# A design review of a minibinder against HutD

A tryptophan on a loop of HutD, a protein from Bacillota, marked one end of the site addressed by this 82-residue minibinder. Nothing here was measured experimentally: the structures and the effects on binding were all computed.

Target sequence: MIIEAEIIHQPYSGTFEEKIYDVQSPWKSKDWTWVKFTNEDYTQWCGTFRGSSKNIALSKKHSSILILTSDCLFKLDIKNGNILEYEEQPLYTNLTVTPLGDYIVSDNYDVQLIQSSLLNEMLIKSPLKMDNIVFKGWLDDKLHISCNEFQNWSEHVELQLNCITLSITRIDRL

Starting binder: SEEEERRRHKERDIAKLDFEREKLEAYRRRRGGGEDSALVREVLALIDFLDKMKSEKDFDLEEFYHELKQLRRLIKMLIASQ

Predicted structure:
Amino acid sequence: MIIEAEIIHQPYSGTFEEKIYDVQSPWKSKDWTWVKFTNEDYTQWCGTFRGSSKNIALSKKHSSILILTSDCLFKLDIKNGNILEYEEQPLYTNLTVTPLGDYIVSDNYDVQLIQSSLLNEMLIKSPLKMDNIVFKGWLDDKLHISCNEFQNWSEHVELQLNCITLSITRIDRL
Amino acid sequence: SEEEERRRHKERDIAKLDFEREKLEAYRRRRGGGEDSALVREVLALIDFLDKMKSEKDFDLEEFYHELKQLRRLIKMLIASQ
Repeated sequence: MIIEAEIIHQPYSGTFEEKIYDVQSPWKSKDWTWVKFTNEDYTQWCGTFRGSSKNIALSKKHSSILILTSDCLFKLDIKNGNILEYEEQPLYTNLTVTPLGDYIVSDNYDVQLIQSSLLNEMLIKSPLKMDNIVFKGWLDDKLHISCNEFQNWSEHVELQLNCITLSITRIDRL
Repeated sequence: SEEEERRRHKERDIAKLDFEREKLEAYRRRRGGGEDSALVREVLALIDFLDKMKSEKDFDLEEFYHELKQLRRLIKMLIASQ
């Protein structure tokens, strides 16, 4: 069982046992993302994923790991690193996991909840139309989100997502 | 410049339709030359709609992207049903 995942620089040849996770697309990039996986017994191996790195998230609740690259969103089984699901050319630009173990993703415009399947995304309502969404990190049960107003990049907005209520509130005007 | 970067992002969003078209074409190739199902015909009609929308003078990026997300959902469902 995998207990830890970390994006690393390309390791020297032979440093780790390696598994390749590629895509079959005419638009596949030339970039790769290297992820060091640590098992319960402290053995380590490297997953090598097509595309430039964006985020990784591990969920004990869903017994899975999500790896988001420029080219693909991979969902792996936490037990063995096998692919459970994947989505080529994802729209997502952000990925995190809540303290409760659910996944939060966004493209530039919307924030969505993913629970057990990549096919079942739930829109999380926002108090405004957003643009250029960026996840800034967790403070307790709240995810800090920065964005612009939709098609108004001069207006900068700071938001918080409460992972318990699944509500987004604006905090830069408090 | 921020305005130039914003324009590039819109162009990339519009170009994502090409990714979805290719996913559908690959699916259809795997099935061979049989008749298209009702779902495939719905997907083709939505692709045609989006393709016409992006060349309109009154182009609405919000509406385009909303329909693009619907297209992606349908294509994911179609591929998963195999």

That tryptophan, Trp153, met the start of binder helix 1, which continued across the target's Tyr109 and Leu91 to Trp27. Helix 3 presented basic side chains to the target's Asp107, Asp110, Glu87 and Glu121. Each mutant was made from the current lead, the best design up to that point, and its changes were kept only if predicted binding improved.

## 1. Arg6Phe, His9Arg, Tyr65Ile

In helix 1, Arg6 and His9 both lay against the target's Trp153, while Tyr65 in helix 3 touched its Asp107 and Tyr109. Next to the starting design, this mutant was predicted to bind better, and it became the current lead.

Phe6 nestled among the target's Asp131, Asn132, Asn148, Gln151, Asn152 and Trp153, Arg9 hydrogen-bonded to Asn132, and Ile65 kept only Tyr109. The phenyl ring probably filled the space between these loops better than a flexible arginine, although no change was tested alone.

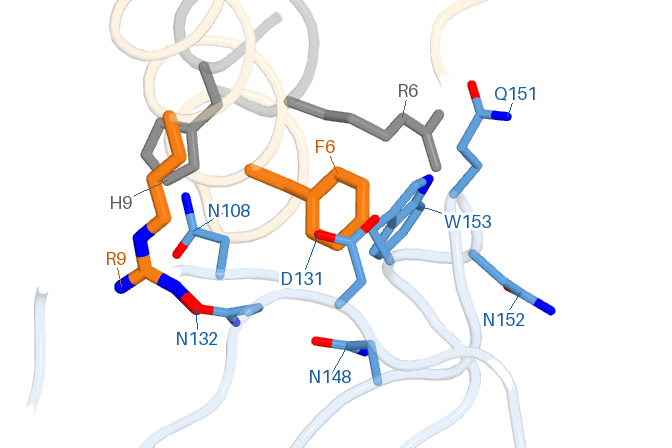
Arg6Phe and His9Arg near target Asn132 and Trp153, with old side chains gray, new ones orange and target residues blue. The close-ups each come from a single predicted structure, whose polar contacts are dashed; the text follows the consensus of the predictions, so the two can differ.

## 2. Phe6Ile, Asp13Lys, Lys16Ala

Phe6 sat beside the target's Trp153. Further along helix 1, Asp13 hydrogen-bonded to target Asn108 and Tyr109, and Lys16 to Gln89. The predicted verdict was a greatly impaired binder.

No reliable pose emerged. Losing the ring and both polar contacts together may have been too much.

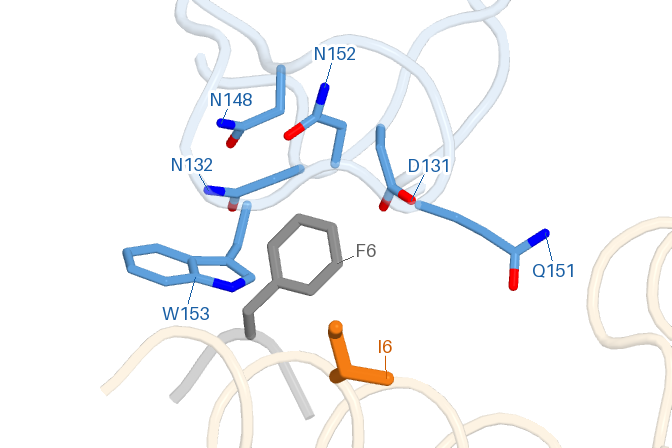
Phe6Ile laid onto the earlier pose, near target Asn132 and Trp153.

## 3. Arg9Glu, Phe19Pro, Glu62Gln

Arg9 bonded to the target's Asn132, Phe19 rested on its Trp27, Glu88 and Gln89, and Glu62 paired with its Lys129. Once these changes were introduced, modelled binding became far weaker.

Glu9 only grazed target Asn108, Pro19 still touched Trp27 and Gln89, and Gln62 traded the salt bridge for a hydrogen bond. Proline may have strained helix 1, and an acid probably sat poorly near target Asp131.

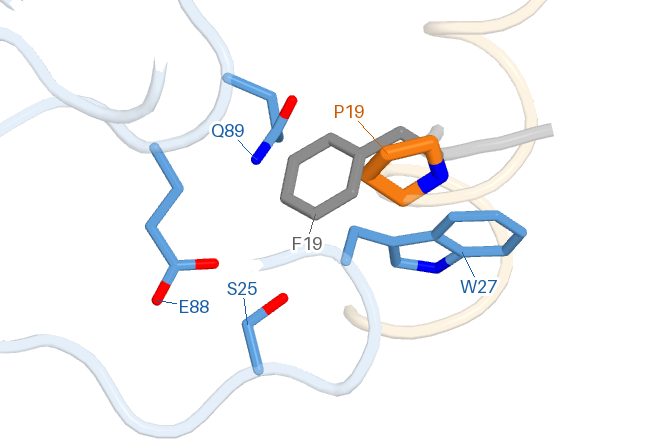
Phe19Pro beside target Trp27, Glu88 and Gln89.

## 4. Asp13Ala, Lys16Arg

Asp13 bonded to the target's Asn108 and Tyr109, while Lys16 bonded to its Gln89 and leaned on Leu91. Against the current lead, this mutant was predicted to bind far worse.

The binder could not be placed with confidence. Alanine cannot make aspartate's hydrogen bonds, but the bulkier arginine may also have contributed.

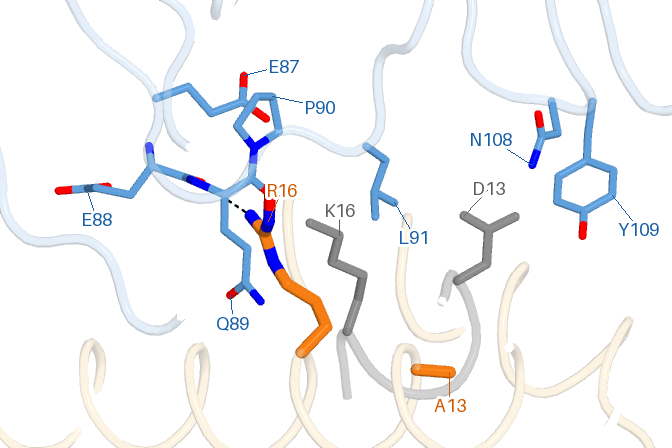
Lys16Arg and Asp13Ala near target Gln89, Leu91, Asn108 and Tyr109.

## 5. Asp13Leu, Asp18Glu

Asp13 held the target's Asn108 and Tyr109, and Asp18, also in helix 1, touched its Trp27. The computed verdict was a roughly equivalent binder, so the lead stood.

Leu13 only brushed Tyr109, and Glu18 had no lasting contact. The pose shifted, bringing binder Glu5 and Arg9 onto target Trp153 and pairing Arg9 with Asp131, which may have offset the losses.

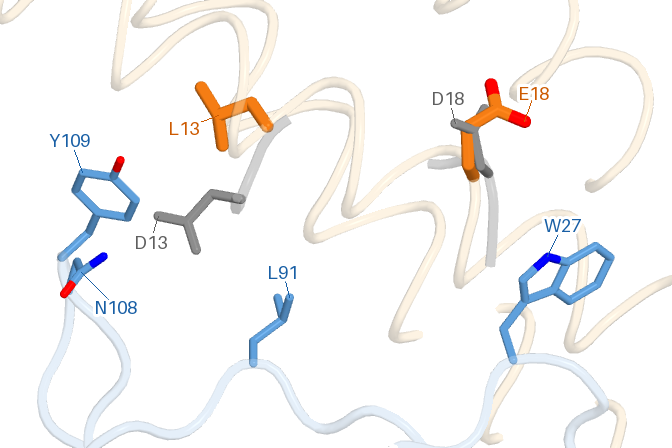
Asp13Leu and Asp18Glu with target Trp27, Asn108 and Tyr109.

## 6. Asp13Leu, Asp18Asn

The same aspartates, facing target Tyr109 and Trp27, changed again, this time with an amide at position 18. With these in place, predicted binding became weaker.

Neither new residue held a steady contact. Only position 18 differed from mutant 5, suggesting that a negative charge helped there alongside Leu13, though the contacts did not show why.

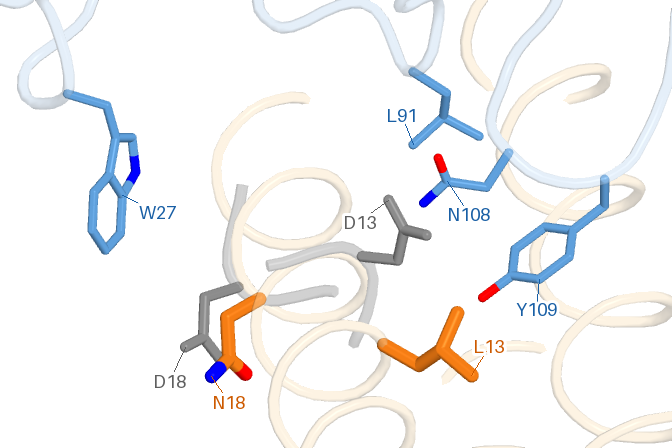
Asp13Leu and Asp18Asn with target Trp27, Asn108 and Tyr109.

## 7. Asp13Met, Lys16Leu, Lys69Tyr

Asp13 and Lys16 supplied hydrogen bonds to the target's Asn108, Tyr109 and Gln89, and Lys69 in helix 3 bridged its Asp107 and Asp110. Compared with the current lead, this mutant was expected to bind far worse.

In a shifted pose, Met13 reached target Trp27, Leu16 touched Leu91, and Tyr69 lay on Leu91, Asp107 and Tyr109. Neutral packing probably could not replace the lost salt bridges and hydrogen bonds.

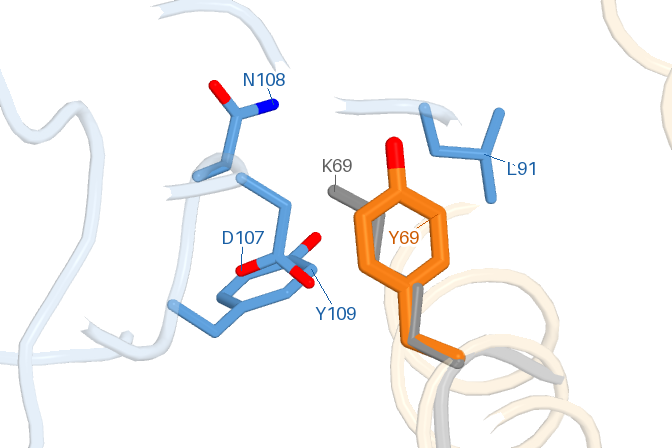
Lys69Tyr near target Leu91, Asp107 and Tyr109, with the old binder laid onto the new pose.

## 8. Lys10Phe, Asp18Glu

Lys10 in helix 1 lay along the target's Tyr109 and paired with its Asp131, while Asp18 touched Trp27. The prediction was a severely impaired binder.

Phe10 found no stable partner, Glu18 stayed on Trp27, and binder Asp13 lost its bond to target Asn108. Since Asp18Glu had been tolerated in mutant 5, losing the lysine was the likelier cause.

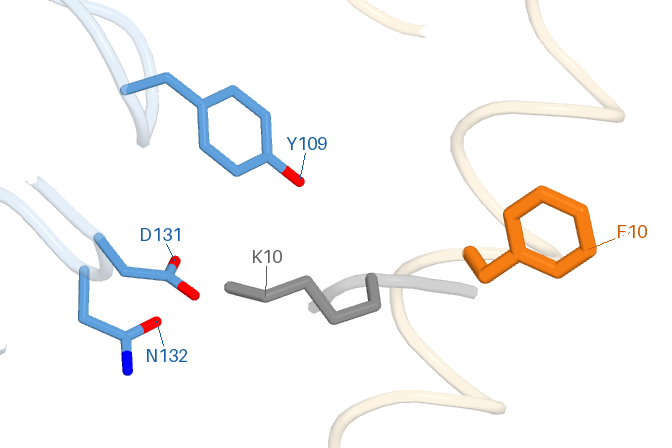
Lys10Phe near target Tyr109, Asp131 and Asn132.

## 9. Arg72Lys, Lys76Arg

In helix 3, Arg72 paired with the target's Glu87, bonded to its Gln89 backbone and touched Leu91. Lys76 bridged target Glu87 and Glu121 and touched Leu119. Once the two were exchanged, predicted binding became tighter, and this mutant became the current lead.

Both new residues kept those partners. Binder Lys23 also gained a hydrogen bond to the target's Glu88 backbone, and binder Leu68 reached Leu91. Changing side-chain lengths while preserving charge may have let the helices settle more closely.

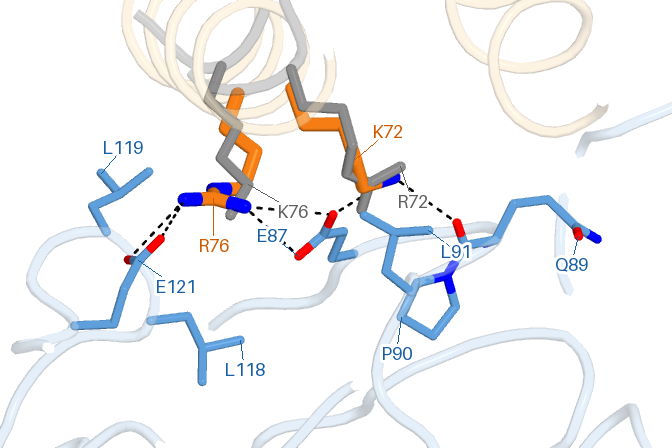
Arg72Lys and Lys76Arg facing target Glu87, Gln89, Leu119 and Glu121.

## 10. Glu3Leu, Glu62Phe

Glu3 touched the target's Trp153, while Glu62 paired with its Lys129 and lay against Phe150. Next to the current lead, the mutant was modelled to bind worse.

Leu3 scarcely reached Trp153. Phe62 kept both neighbours but could not form the salt bridge, a plausible source of the loss.

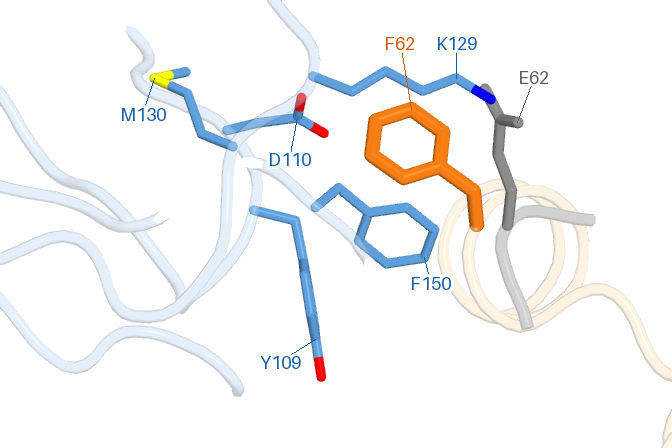
Glu62Phe beside target Lys129 and Phe150.

## 11. Glu63Ala, Arg73Lys

In helix 3, Glu63 had no regular target partner, and Arg73 paired with target Glu121. The predicted verdict was about equal binding, and the changes were not kept.

Ala63 likewise made no lasting contact, and Lys73 only skimmed target Leu119. The lost bridge seemed dispensable, perhaps because binder Arg76 also engaged Glu121.

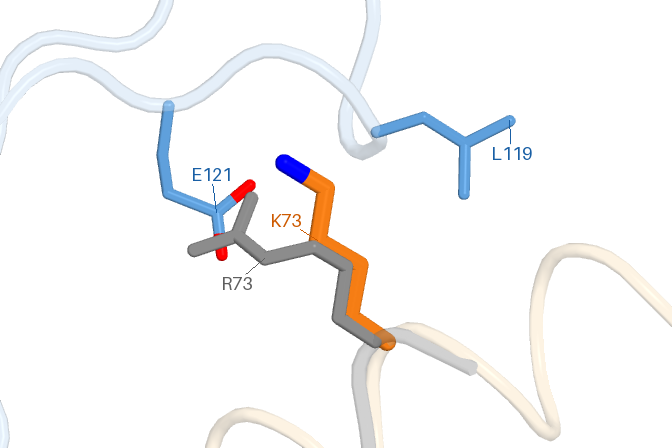
Arg73Lys near target Leu119 and Glu121.

## 12. Arg9Thr, Lys72Leu

Arg9 bonded to the target's Asn132, and Lys72 engaged its Glu87, Gln89 and Leu91. After these changes, computed binding became weaker.

The binder adopted a different pose, with Thr9 bonded to target Glu121 and Leu72 on Asn108. Removing polar anchors from both helices probably undermined the original arrangement.

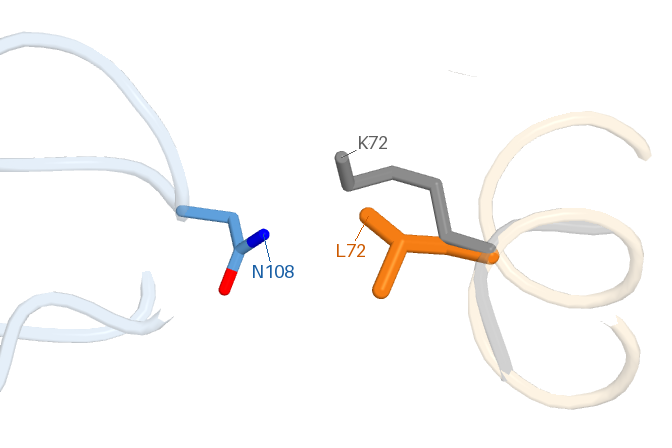
Lys72Leu near target Asn108, with the old binder laid onto the new pose.

## 13. Lys16Arg, Leu68Gly

Lys16 and Leu68 both touched the target's Leu91, and Lys16 also bonded to its Gln89. Relative to the current lead, this mutant was predicted to bind worse.

Arg16 lay on Gln89 and Leu91 but bonded to the target's Ser70 backbone, while Gly68 lost contact. Glycine removed a hydrophobic side chain and may have loosened helix 3, though the arginine could share responsibility.

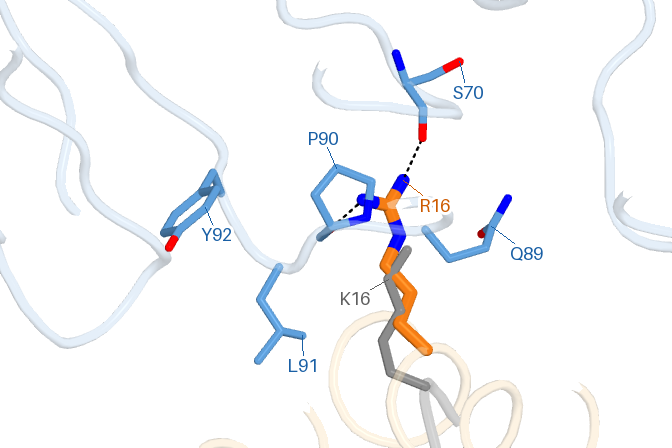
Lys16Arg among target Ser70, Gln89 and Leu91.

## 14. Phe6His, Lys72Trp

Phe6 filled the niche by the target's Trp153, and Lys72 paired with its Glu87. The modelled verdict was a much poorer binder.

No dependable pose was found. A more polar ring at position 6 and a bulky, uncharged one at 72 may have disturbed both ends of the interface.

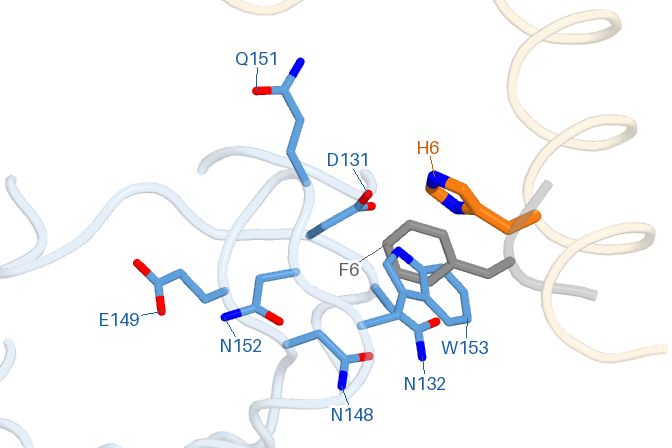
Phe6His near target Asn132, Asn148 and Trp153.

## 15. Leu68Ile, Lys72Leu

Both old residues touched the target's Leu91, and Lys72 also held its Glu87 and Gln89. Once they were replaced, expected binding became far weaker.

The binder's placement was uncertain. As in mutants 12 and 14, position 72 had lost its charge, a likely common cause that was never tested alone.

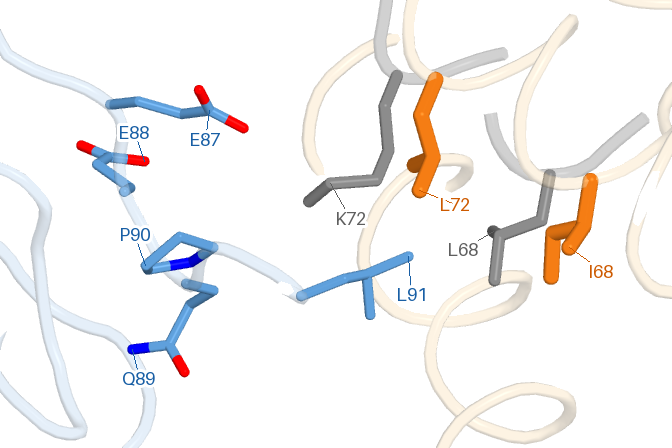
Lys72Leu and Leu68Ile near target Glu87, Gln89 and Leu91.

## 16. Glu2Asp, Phe6Leu, Arg9His

Glu2 touched the target's Trp153 and bonded to its His156, Phe6 filled the adjoining niche, and Arg9 bonded to Asn132. Beside the current lead, this mutant was computed to bind worse.

Asp2 kept only His156, and Leu6 no longer reached target Asn148, Gln151 or Asn152. New hydrogen bonds from His9 to target Asn108 and Asp131 apparently did not make up for the reduced packing.

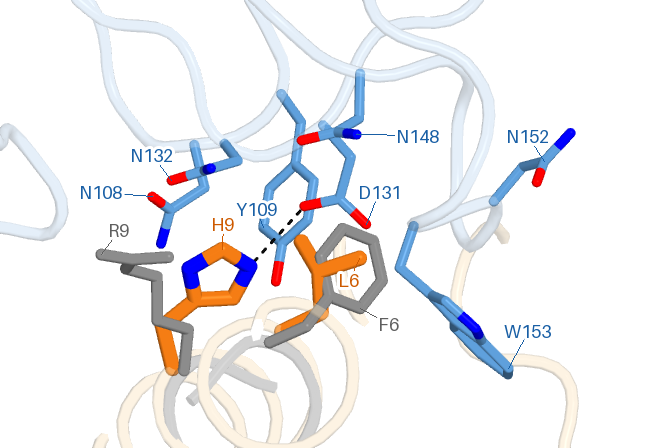
Phe6Leu and Arg9His near target Asn108, Asp131, Asn132 and Trp153.

## 17. Glu3Arg, Lys16Tyr, Asp18Leu

Glu3 touched the target's Trp153, Lys16 its Gln89 and Leu91, and Asp18 its Trp27. The predicted verdict was an impaired binder.

Arg3 lost contact, Tyr16 kept only Leu91, and Leu18 stayed on Trp27. The pose shifted and drew binder Phe6 off target Asp131 and Asn132, which may explain part of the decline.

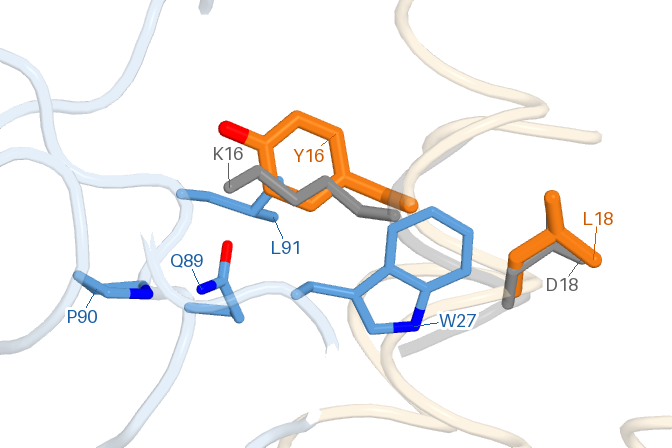
Lys16Tyr and Asp18Leu with target Trp27, Gln89 and Leu91.

## 18. Phe6Tyr, Phe19Tyr, Leu61Lys

Phe6 sat by the target's Trp153, Phe19 on its Trp27 and Gln89, and Leu61 of helix 3 on its Phe150 and Gln151. With these changes, predicted binding became much weaker.

Tyr6 hydrogen-bonded to target Asp131 and Trp153 but lost most of its packing, Tyr19 bonded to Glu88, and Lys61 moved to Tyr109. The added bonds probably did not repay the lost hydrophobic fit.

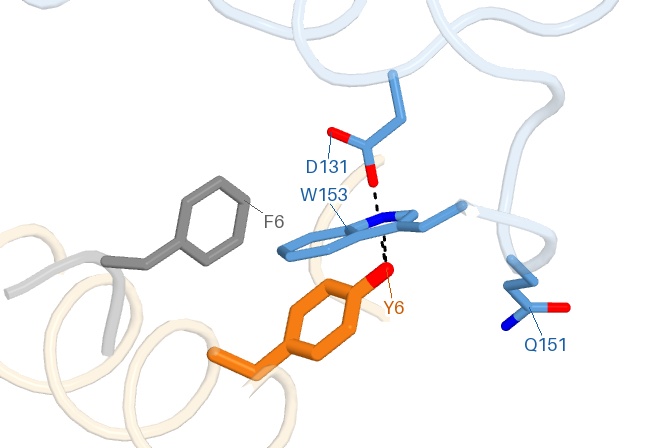
Phe6Tyr near target Asp131, Gln151 and Trp153, with the old binder laid onto the new pose.

## The final design and what HutD favored

Mutant 9 was the best design, carrying Arg6Phe, His9Arg, Tyr65Ile, Arg72Lys and Lys76Arg. It was predicted to bind far better than the start, with a confidently modelled interface.

Final sequence: SEEEEFRRRKERDIAKLDFEREKLEAYRRRRGGGEDSALVREVLALIDFLDKMKSEKDFDLEEFIHELKQLKRLIRMLIASQ

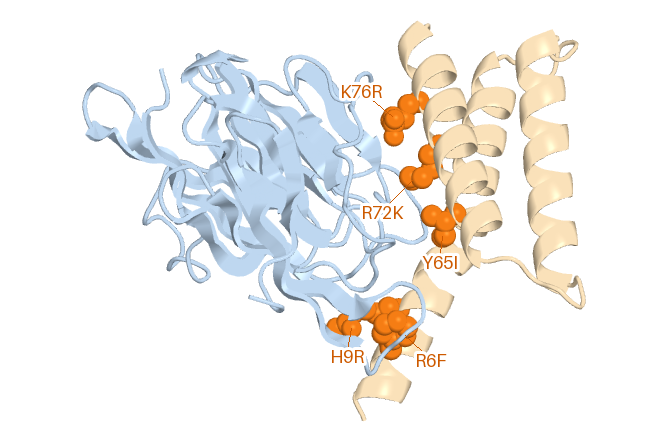
The final complex, with the target pale blue, the binder pale orange and side chains that differ from the start as orange spheres.

Because changes always came in groups, preferences at single positions remained inferences. On helix 1, the predictions favored phenylalanine at position 6 beside target Trp153, Arg9 at Asn132, Lys10 at Asp131, Lys16 at Gln89 and Phe19 on Trp27. Binder Asp13 suited target Asn108 and Tyr109, although leucine was tolerated there together with Glu18.

On helix 3, they favored complementary charge: Lys69 against target Asp107 and Asp110, Lys72 against Glu87, Arg76 against Glu87 and Glu121, and Glu62 against Lys129. Binder Leu61, Ile65 and Leu68 supplied hydrophobic packing, while positions 63 and 73 tolerated the changes tried. The predictions disfavored mutants that replaced Phe6, put proline or glycine into these helices, or traded the charges at positions 10, 16, 62, 69 or 72 for hydrophobic side chains.